Biochemist: The target is the bacterial ferric uptake regulation protein, and the binder is a 75-residue minibinder.
Target sequence: MENKIFQNFLEKKGLKLTKERIAVLKEVFSFHDHFEPERLYLRIKNSDSKASRASVYRTLNLLVESGLVEKVTRTEKSNVYEHTFGHSHHDHMICDRCGSITEFYSEKLENLQKEICRSNGFDGKSHTLEIRGYCNKCKKIK
Starting binder sequence: NEEEEERKYDQLLADLVAEFLKDAAEFSSPGNPYSSREFIEGLFKDFVDDLEDLYKKANGKSKLVEDLYDVMASQ

Predicted structure:
């Protein structure tokens, strides 16, 4: 299913679902939570794929643009990624000091955004919500 | 028509070039741990592969795509 979604996205951009891009897609969807791009690359490198590091990072960016992967910025130099397809939706709280990520789900928030979409005649397909602040540990360092 | 289809492929080419430049700029920033010559060469190789695919899809309908591909392929 995700192969077809990504293939359609690539075709709209004049791009092709190459063997290297398939390998990245498969490995991304083998993660059950967040992952760092270098960890993704090392797993792909160990799996007989010939995808270069640049190709892996570029494909990951394409996956983000397609909506199949979400990029979560922990700090200026630290990003993690997670796929969005086939999982329960989660929102994020991100500590601006240490980069820790707390996932949360609130049925009340989900229902509120659906009501907003409905009352505006909008067909909502997806959303992201990030709350930035300081985790319990980091809020003590004022 | 032929003009509309040429514009379509010209736009796809422009998008491909813009994406390459964006990626090159992103991964060349001082804070990026992967700003090496090999990394940039890998980005360029991927761009050339994508250009080849676009060249085949365009099938002669865009002179810009043909000219750029011919230049890149002759290197």
């Amino acid at each position: 299913m995700e192969n077809k979604i990504f293939q359609n996205f690539l075709e709209k951009k004049g791009l092709k679902l190459t063997k290297e891009r398939i390998a990245v897609l498969k490995e991304v969807f083998s993660f059950h939570d967040h992952f760092e791009p270098e960890r993704l690359y090392l797993r792909i490198k160990n799996s007989d794929s010939k995808a270069s590091r640049a190709s892996v990072y570029r494909t990951l960016n394409l996956l983000v643009e397609s909506g199949l992967v979400e990029k979560v910025t922990r700090t200026e130099k630290s990003n993690v990624y997670e796929h969005t397809f086939g999982h329960s939706h989660h929102d994020h709280m991100i500590c601006d000091r240490c980069g820790s990520i707390t996932e949360f789900y609130s049925e009340k928030l989900e229902n509120l955004q659906k009501e907003i979409c409905r009352s505006n005649g909008f067909d909502g397909k997806s959303h992201t919500l990030e709350i930035r602040g300081y985790c319990n540990k980091c809020k003590k360092i004022k | 028509n032929e003009e509309e289809e040429e514009r379509k492929y010209d736009q796809l080419l422009a998008d491909l070039v813009a994406e390459f430049l964006k990626d090159a700029a992103e991964f060349s920033s001082p804070g990026n741990p992967y700003s090496s010559r090999e990394f940039i060469e890998g980005l360029f190789k991927d761009f050339v592969d994508d250009l080849e695919d676009l060249y085949k899809k365009a099938n002669g309908k865009s002179k810009l795509v043909e000219d750029l591909y011919d230049v890149m392929a002759s290197q």
Every verdict on binding here rests on a model's prediction of the interface, and the structures are computed too; nothing has been measured. The first step puts F39I into helix 2 of the starting binder. Would you expect it to destabilise the complex?

Structural biologist: Yes, the complex is predicted to be destabilised. In the starting design, F39 lies against the target's R53, A54 and Y57. With I39 the model no longer settles on a reliable placement, so there are no new contacts to read. Isoleucine is still greasy but lacks the flat aromatic ring, which may suit Y57 less well. The starting design stays the best so far.

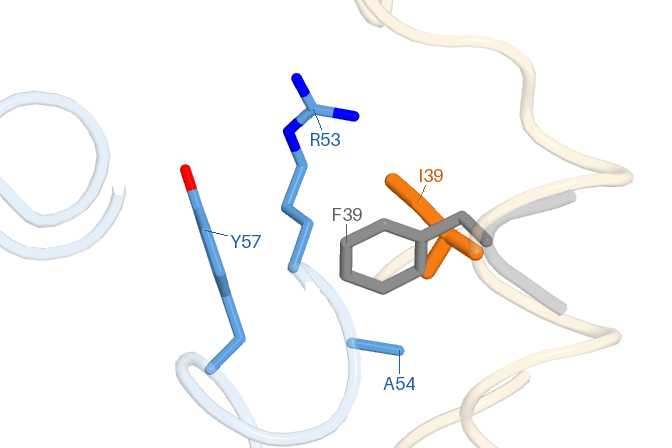
Close-up of F39I, old side chain in gray and new one in orange, with target residues R53, A54 and Y57 in blue. These views use one predicted model apiece and draw its polar contacts as dashes; some don't hold up in repeat predictions, and the text doesn't count them.

Biochemist: The next step tries F39Y at the same position, again in the starting design. Is predicted binding preserved, improved or reduced?

Structural biologist: Reduced, according to the prediction. The aromatic ring is kept this time, yet the model again finds no trustworthy arrangement to replace F39's packing on R53, A54 and Y57. Tyrosine differs from phenylalanine only by a hydroxyl, so the added polarity in a largely packed spot may be the problem. F39 stays.

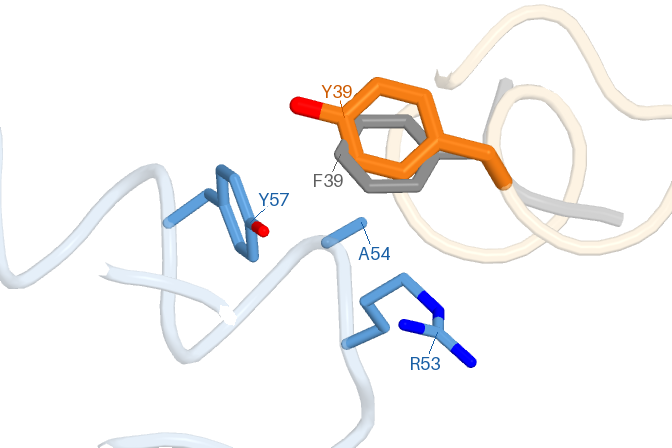
Close-up of F39Y with target residues R53, A54 and Y57.

Biochemist: Now helix 1, with E19F in the starting design. Would you classify it as affinity-enhancing, affinity-reducing or neutral?

Structural biologist: Affinity-reducing, as modelled. E19 begins close to the target's E65, and two negative charges side by side should repel. Substituting phenylalanine removes that clash of charge, but the model loses confidence in how the partners fit together. The old contact doesn't explain the drop; a large greasy side chain may simply be a poor match for a charged neighbourhood. E19 is kept.

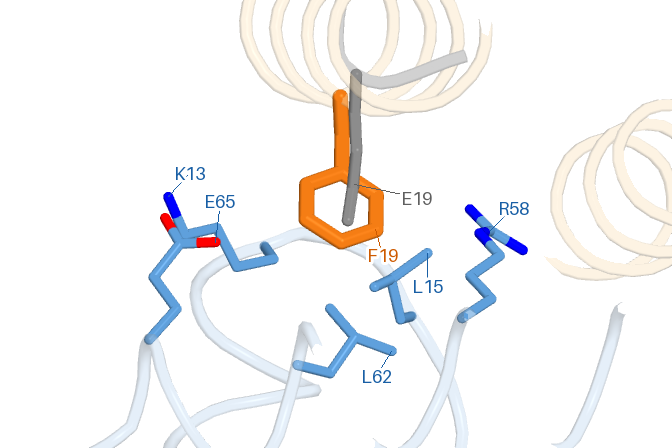
Close-up of E19F with target residues K13, L15, R58, L62 and E65.

Biochemist: Next is K57Y, towards the end of helix 2, made in the starting design. Harmful or helpful to the complex?

Structural biologist: Harmful, by the prediction. The side chain of K57 hydrogen-bonds to the backbone of the target's L15, in the loop after the target's first contact helix. With Y57 in the binder, no dependable pose emerges. Tyrosine can also hydrogen-bond, but it is bulkier and carries no positive charge, so it may not replace lysine's role here. The best design so far is still the starting one.

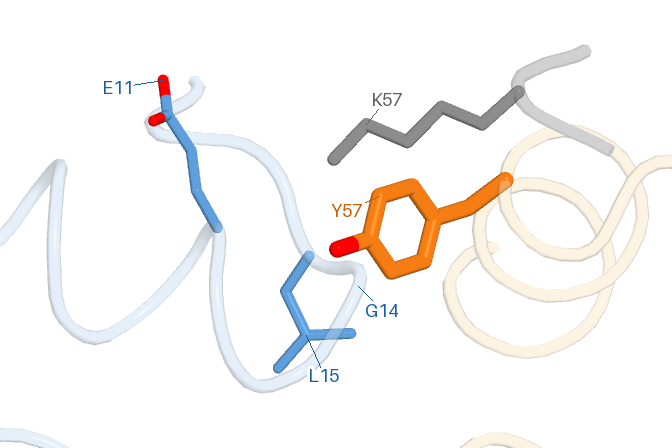
Close-up of K57Y with target residues E11, G14 and L15.

Biochemist: The following step is E26Y on helix 1, still in the starting design. Would you expect it to destabilise the complex?

Structural biologist: Yes, the computed complex is likely destabilised. E26 forms a salt bridge with the target's K71, negative against positive. Tyrosine is neutral and cannot make that pairing, which probably contributes to the loss, though the model gives no reliable pose to show what Y26 does instead. E26 stays in place.

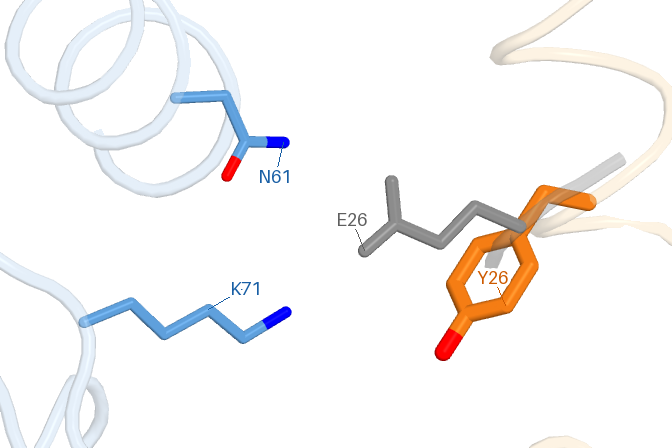
Close-up of E26Y with target residues N61 and K71.

Biochemist: Then L12M, near the start of helix 1, in that same starting design. Is binding preserved, improved or reduced?

Structural biologist: Reduced, in the model's view. L12 rests against the target's K13, and M12 leaves the prediction without a firm pose. Leucine and methionine are both nonpolar and similar in size, so side-chain chemistry offers no clear reason for the drop. L12 is retained.

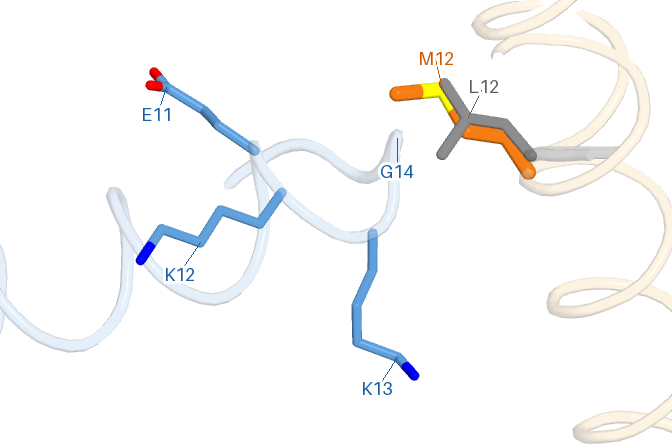
Close-up of L12M with target residues E11, K12, K13 and G14.

Biochemist: D53Y comes next, on helix 2 of the starting design. Affinity-enhancing, affinity-reducing or neutral?

Structural biologist: Affinity-enhancing, and by a large margin in the prediction. D53 touches only K16 of the target. Y53 spreads over G14, L15 and K16, and the binder's K57 now forms a salt bridge with the target's E11. The broad aromatic side chain probably covers this loop better than a short acid can. D53Y is carried forward, and the design containing it becomes the best so far.

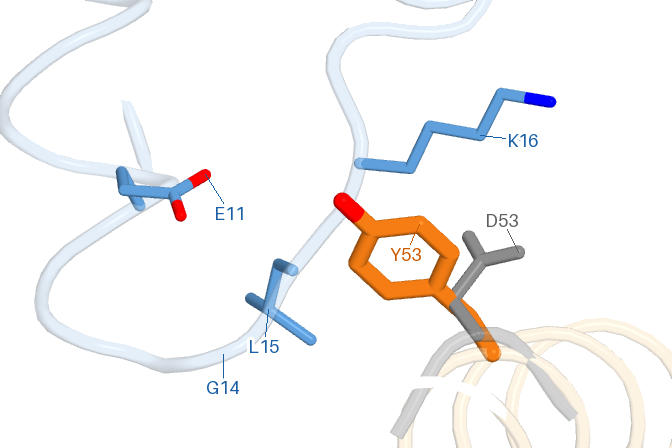
Close-up of D53Y with target residues E11, G14, L15 and K16.

Biochemist: The next step changes that new residue, Y53E. Harmful or helpful?

Structural biologist: Harmful, as predicted. E53 still reaches L15 and K16 but loses G14. K57 packs on G14 instead, and its side chain hydrogen-bonds to the backbone of L15. That rearrangement doesn't make up the difference. Glutamate's negative charge might be expected to suit K16, but the loss suggests that aromatic coverage matters more here. Y53 stays.

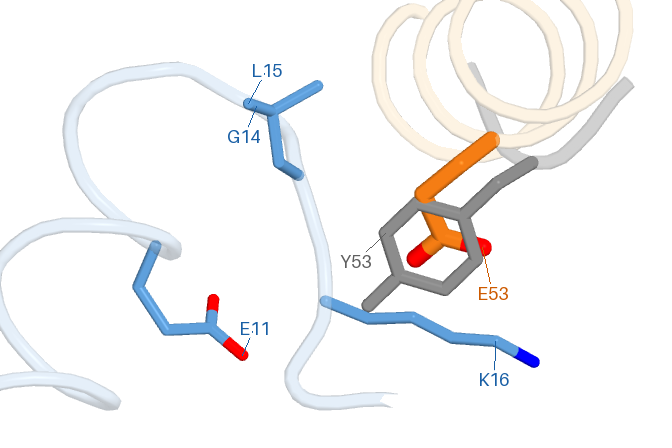
Close-up of Y53E with target residues E11, G14, L15 and K16.

Biochemist: L12M returns, now in the design with Y53. Would you expect it to destabilise the complex?

Structural biologist: No, predicted stability stays about the same. L12 packs on the target's K13; M12 does so too and also reaches G14, where K57 gains packing as well. The extra contact brings no clear benefit, perhaps because one nonpolar side chain is replacing another. The earlier drop with this substitution doesn't recur, so its effect depends on the rest of the design. L12 is kept.

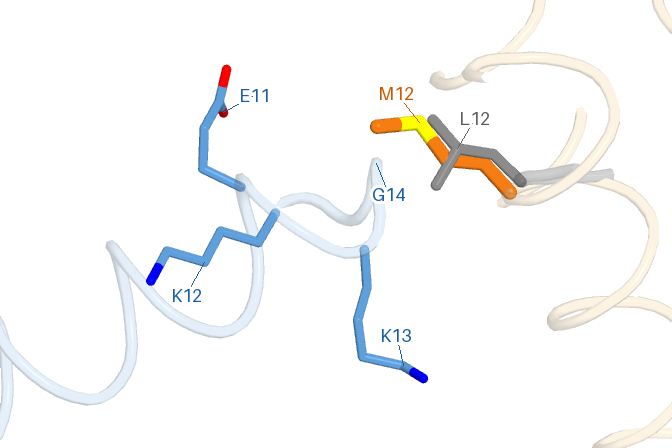
Close-up of L12M, in the design with Y53, with target residues E11, K12, K13 and G14.

Biochemist: What about G42M on helix 2, in the best design so far? Is binding preserved, improved or reduced?

Structural biologist: Reduced, by the model's reckoning. G42 only grazes the target's A54, and M42 adds no more than a light touch on S52. Elsewhere, L43 loses its packing on A54, while the salt bridge to R58 passes from E19 to D23. A plausible reading is that the larger side chain crowds a close approach without earning useful contact. G42 remains.

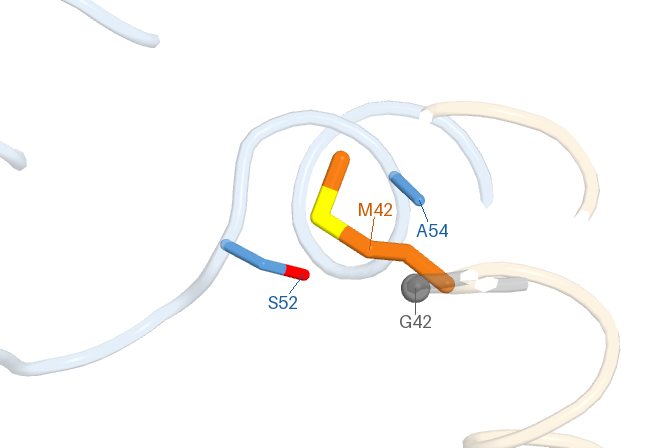
Close-up of G42M with target residues S52 and A54.

Biochemist: Back to position 39 on helix 2, with F39M in the design carrying Y53. How would you classify it?

Structural biologist: Affinity-enhancing, according to the prediction. M39 packs on the same three target residues as F39 did: R53, A54 and Y57. Around it, D23 takes over from E19 in the salt bridge with R58, E26 hydrogen-bonds to N61, and the binder's E38 pairs with R53. Methionine is nonpolar, flexible and unbranched, so it may fit this surface where isoleucine and tyrosine didn't, although those two were tried before Y53 was present. F39M is carried forward, giving a new best design.

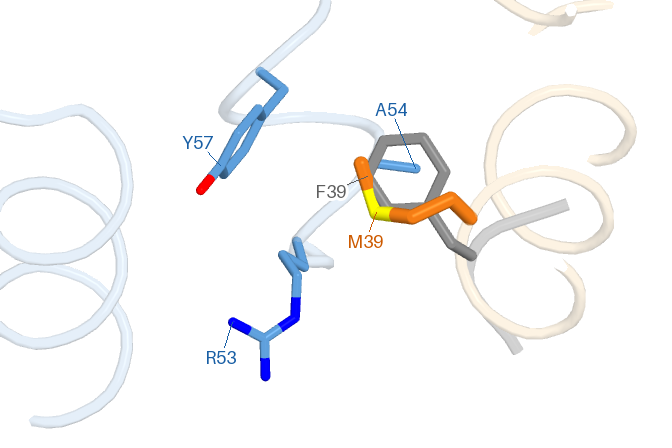
Close-up of F39M with target residues R53, A54 and Y57.

Biochemist: Its neighbour in the sequence is next: L43I, in the design with Y53 and M39. Harmful or helpful?

Structural biologist: Harmful, in the computed complex. L43 packs on A54 and R58, whereas I43 makes only slight contact with A54. D23 loses its salt bridge with R58, E26 its hydrogen bond to N61, and Y34 its packing on R53. D46 gains a side-chain hydrogen bond to the backbone of S55, which doesn't offset the losses. Isoleucine is as greasy as leucine but branches closer to the backbone, so shape is the likelier issue. L43 stays.

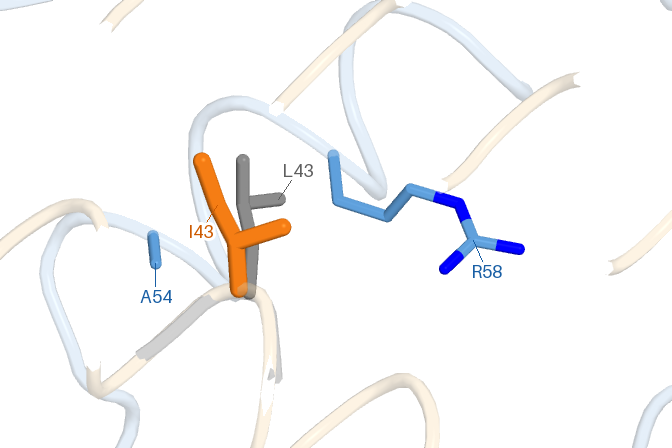
Close-up of L43I with target residues A54 and R58.

Biochemist: D23M, on helix 1 of the best design so far, removes a charge. Would you expect it to destabilise the complex?

Structural biologist: No, the complex is predicted to be stabilised. D23 gives up its salt bridge with R58, and M23 packs on Y57 and R58 instead. E19 now pairs with R58 and hydrogen-bonds to N61, and it no longer sits close to E65. E26's bond to N61 and Y34's packing on R53 are lost. The likely gain is that methionine adds nonpolar contact while E19 still answers R58's positive charge. D23M is carried forward, and the best design so far now has Y53, M39 and M23.

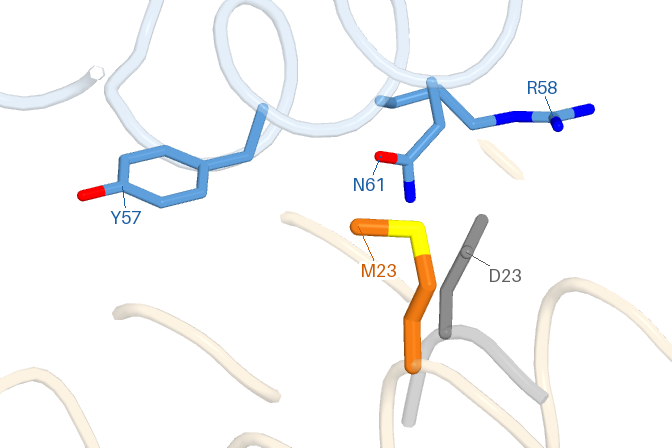
Close-up of D23M with target residues Y57, R58 and N61.

Biochemist: L12M is tried once more, in this updated design. Is binding preserved, improved or reduced?

Structural biologist: Preserved, as far as the model can tell. M12 keeps L12's packing on K13 and adds G14, just as it did in the design with Y53 alone. The two nonpolar side chains appear interchangeable here. With no predicted advantage, L12 is retained.

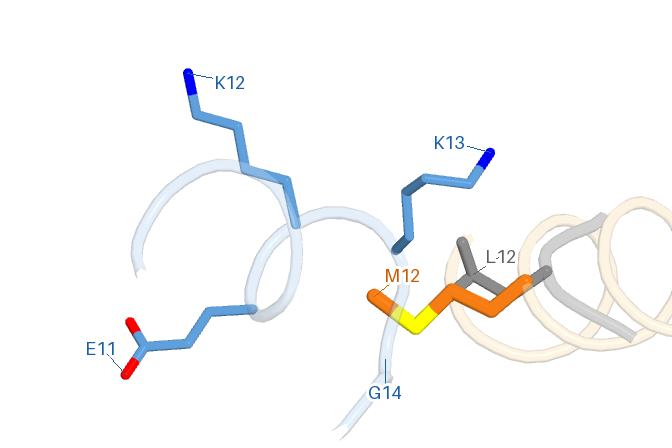
Close-up of L12M, in the design with Y53, M39 and M23, with target residues E11, K12, K13 and G14.

Biochemist: And E19S on helix 1 of the best design so far: enhancing, reducing or neutral?

Structural biologist: Neutral, in the prediction. E19 packs on R58, forms a salt bridge with it and hydrogen-bonds to N61. S19 keeps only a hydrogen bond to R58, while M23 picks up packing on N61. The small polar side chain gives up the charge pairing, but D50 also pairs with R58, which may cushion the loss. E19 stays.

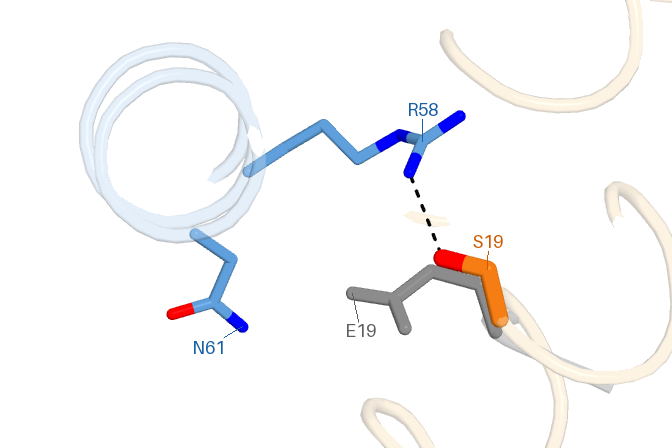
Close-up of E19S with target residues R58 and N61.

Biochemist: A24V is a small change on helix 1 of the same design. Harmful or helpful?

Structural biologist: Neither; it is predicted to be roughly neutral. Neither A24 nor V24 has a lasting contact with the target, so a slightly larger nonpolar side chain has little to alter at the interface. A24 is kept.

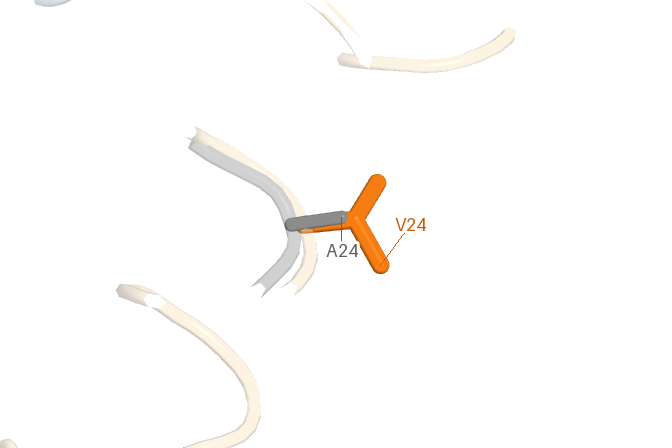
Close-up of A24V, with no target residue close enough to be drawn.

Biochemist: F44R on helix 2 is more drastic, swapping an aromatic for a positive charge. Does it destabilise the best complex so far?

Structural biologist: No, modelled stability is about unchanged. Position 44 makes no steady contact with the target in either form. Some contacts shift elsewhere: F27 reaches A54, P33 reaches E38, and Y34 moves from E38 to R53, while E19 loses N61 and M23 loses Y57. These gains and losses may roughly cancel. F44 remains.

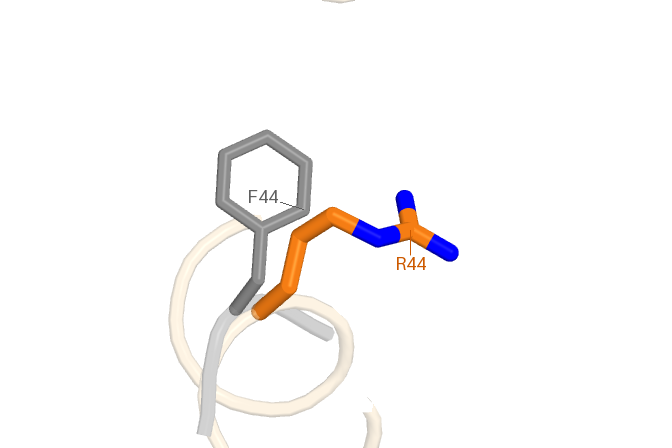
Close-up of F44R, with no target residue close enough to be drawn.

Biochemist: K22A goes the other way, removing a charge from helix 1 of the best design so far. Is binding preserved, improved or reduced?

Structural biologist: Preserved, by prediction. Neither side chain at position 22 holds on to the target. E19 loses its hydrogen bond to N61 and again sits near the like-charged E65, yet the overall verdict hardly moves. The contacts alone don't say why that shift costs so little. K22 stays.

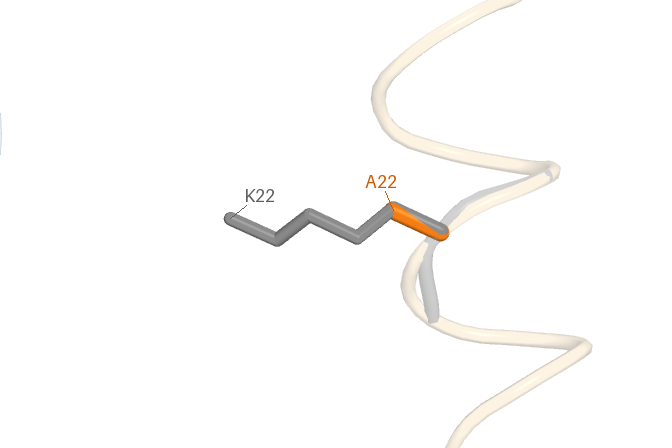
Close-up of K22A, with no target residue close enough to be drawn.

Biochemist: F20T, also on helix 1 of that design, replaces an aromatic with a small polar residue. How do you classify it?

Structural biologist: Neutral, as computed. Position 20 has no steady target contact before or after. F27 gains A54, the backbone of P30 hydrogen-bonds to K77, and Y34 trades E38 for R53; E19 loses N61 and L43 loses A54. Again the changes may balance out. F20 is kept.

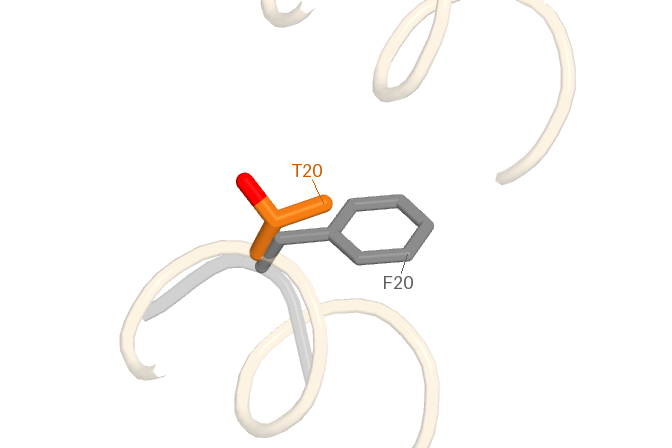
Close-up of F20T, with no target residue close enough to be drawn.

Biochemist: Which design comes out on top overall?

Structural biologist: The one combining D53Y, F39M and D23M. It is predicted to be far better than the starting design, with a confidently modelled interface.
Final binder sequence: NEEEEERKYDQLLADLVAEFLKMAAEFSSPGNPYSSREMIEGLFKDFVDDLEYLYKKANGKSKLVEDLYDVMASQ

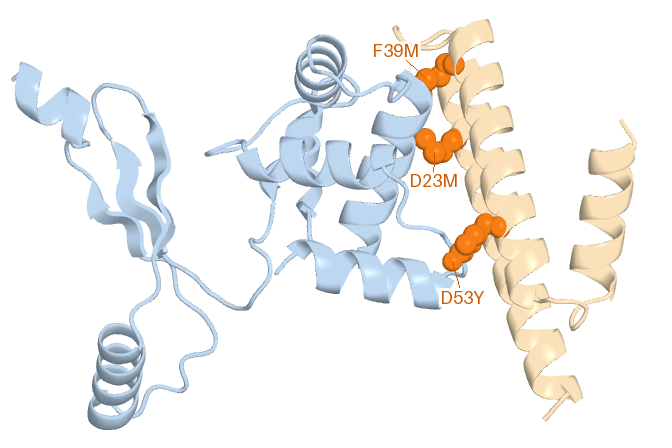
The whole final complex, with the target in pale blue, the binder in pale orange, and the side chains that differ from the start as orange spheres.

Biochemist: So what does this target want from a binder?

Structural biologist: The predictions favor a broad aromatic at 53, lying over the target's G14, L15 and K16; both acids tried there do worse than tyrosine. At 39 and 23 they favor methionine, packing around Y57 and its neighbours. Isoleucine and tyrosine at 39 fared badly, but only in the starting design. Position 43 wants leucine rather than isoleucine, and 42 is best left as small glycine.

Charge matters around R58. D50 pairs with both R21 and R58, and D46 hydrogen-bonds to S55; neither was varied, so their value is inferred from contacts alone. E19 also pairs with R58, though serine does about as well there in the final design. Phenylalanine at 19 did worse in the starting design, as did tyrosine in place of E26 or K57.

Position 12 needs a nonpolar side chain against K13: leucine is the safer choice, with methionine level in the later designs. F27 and Y34 add packing but were never tested. Positions 20, 22, 24 and 44 tolerate the single changes tried, so they offer some freedom, though those changes were not tested together. What to avoid is an acid at 53, extra bulk at 42, and the assumption that any greasy side chain will do: shape seems to count as much as polarity.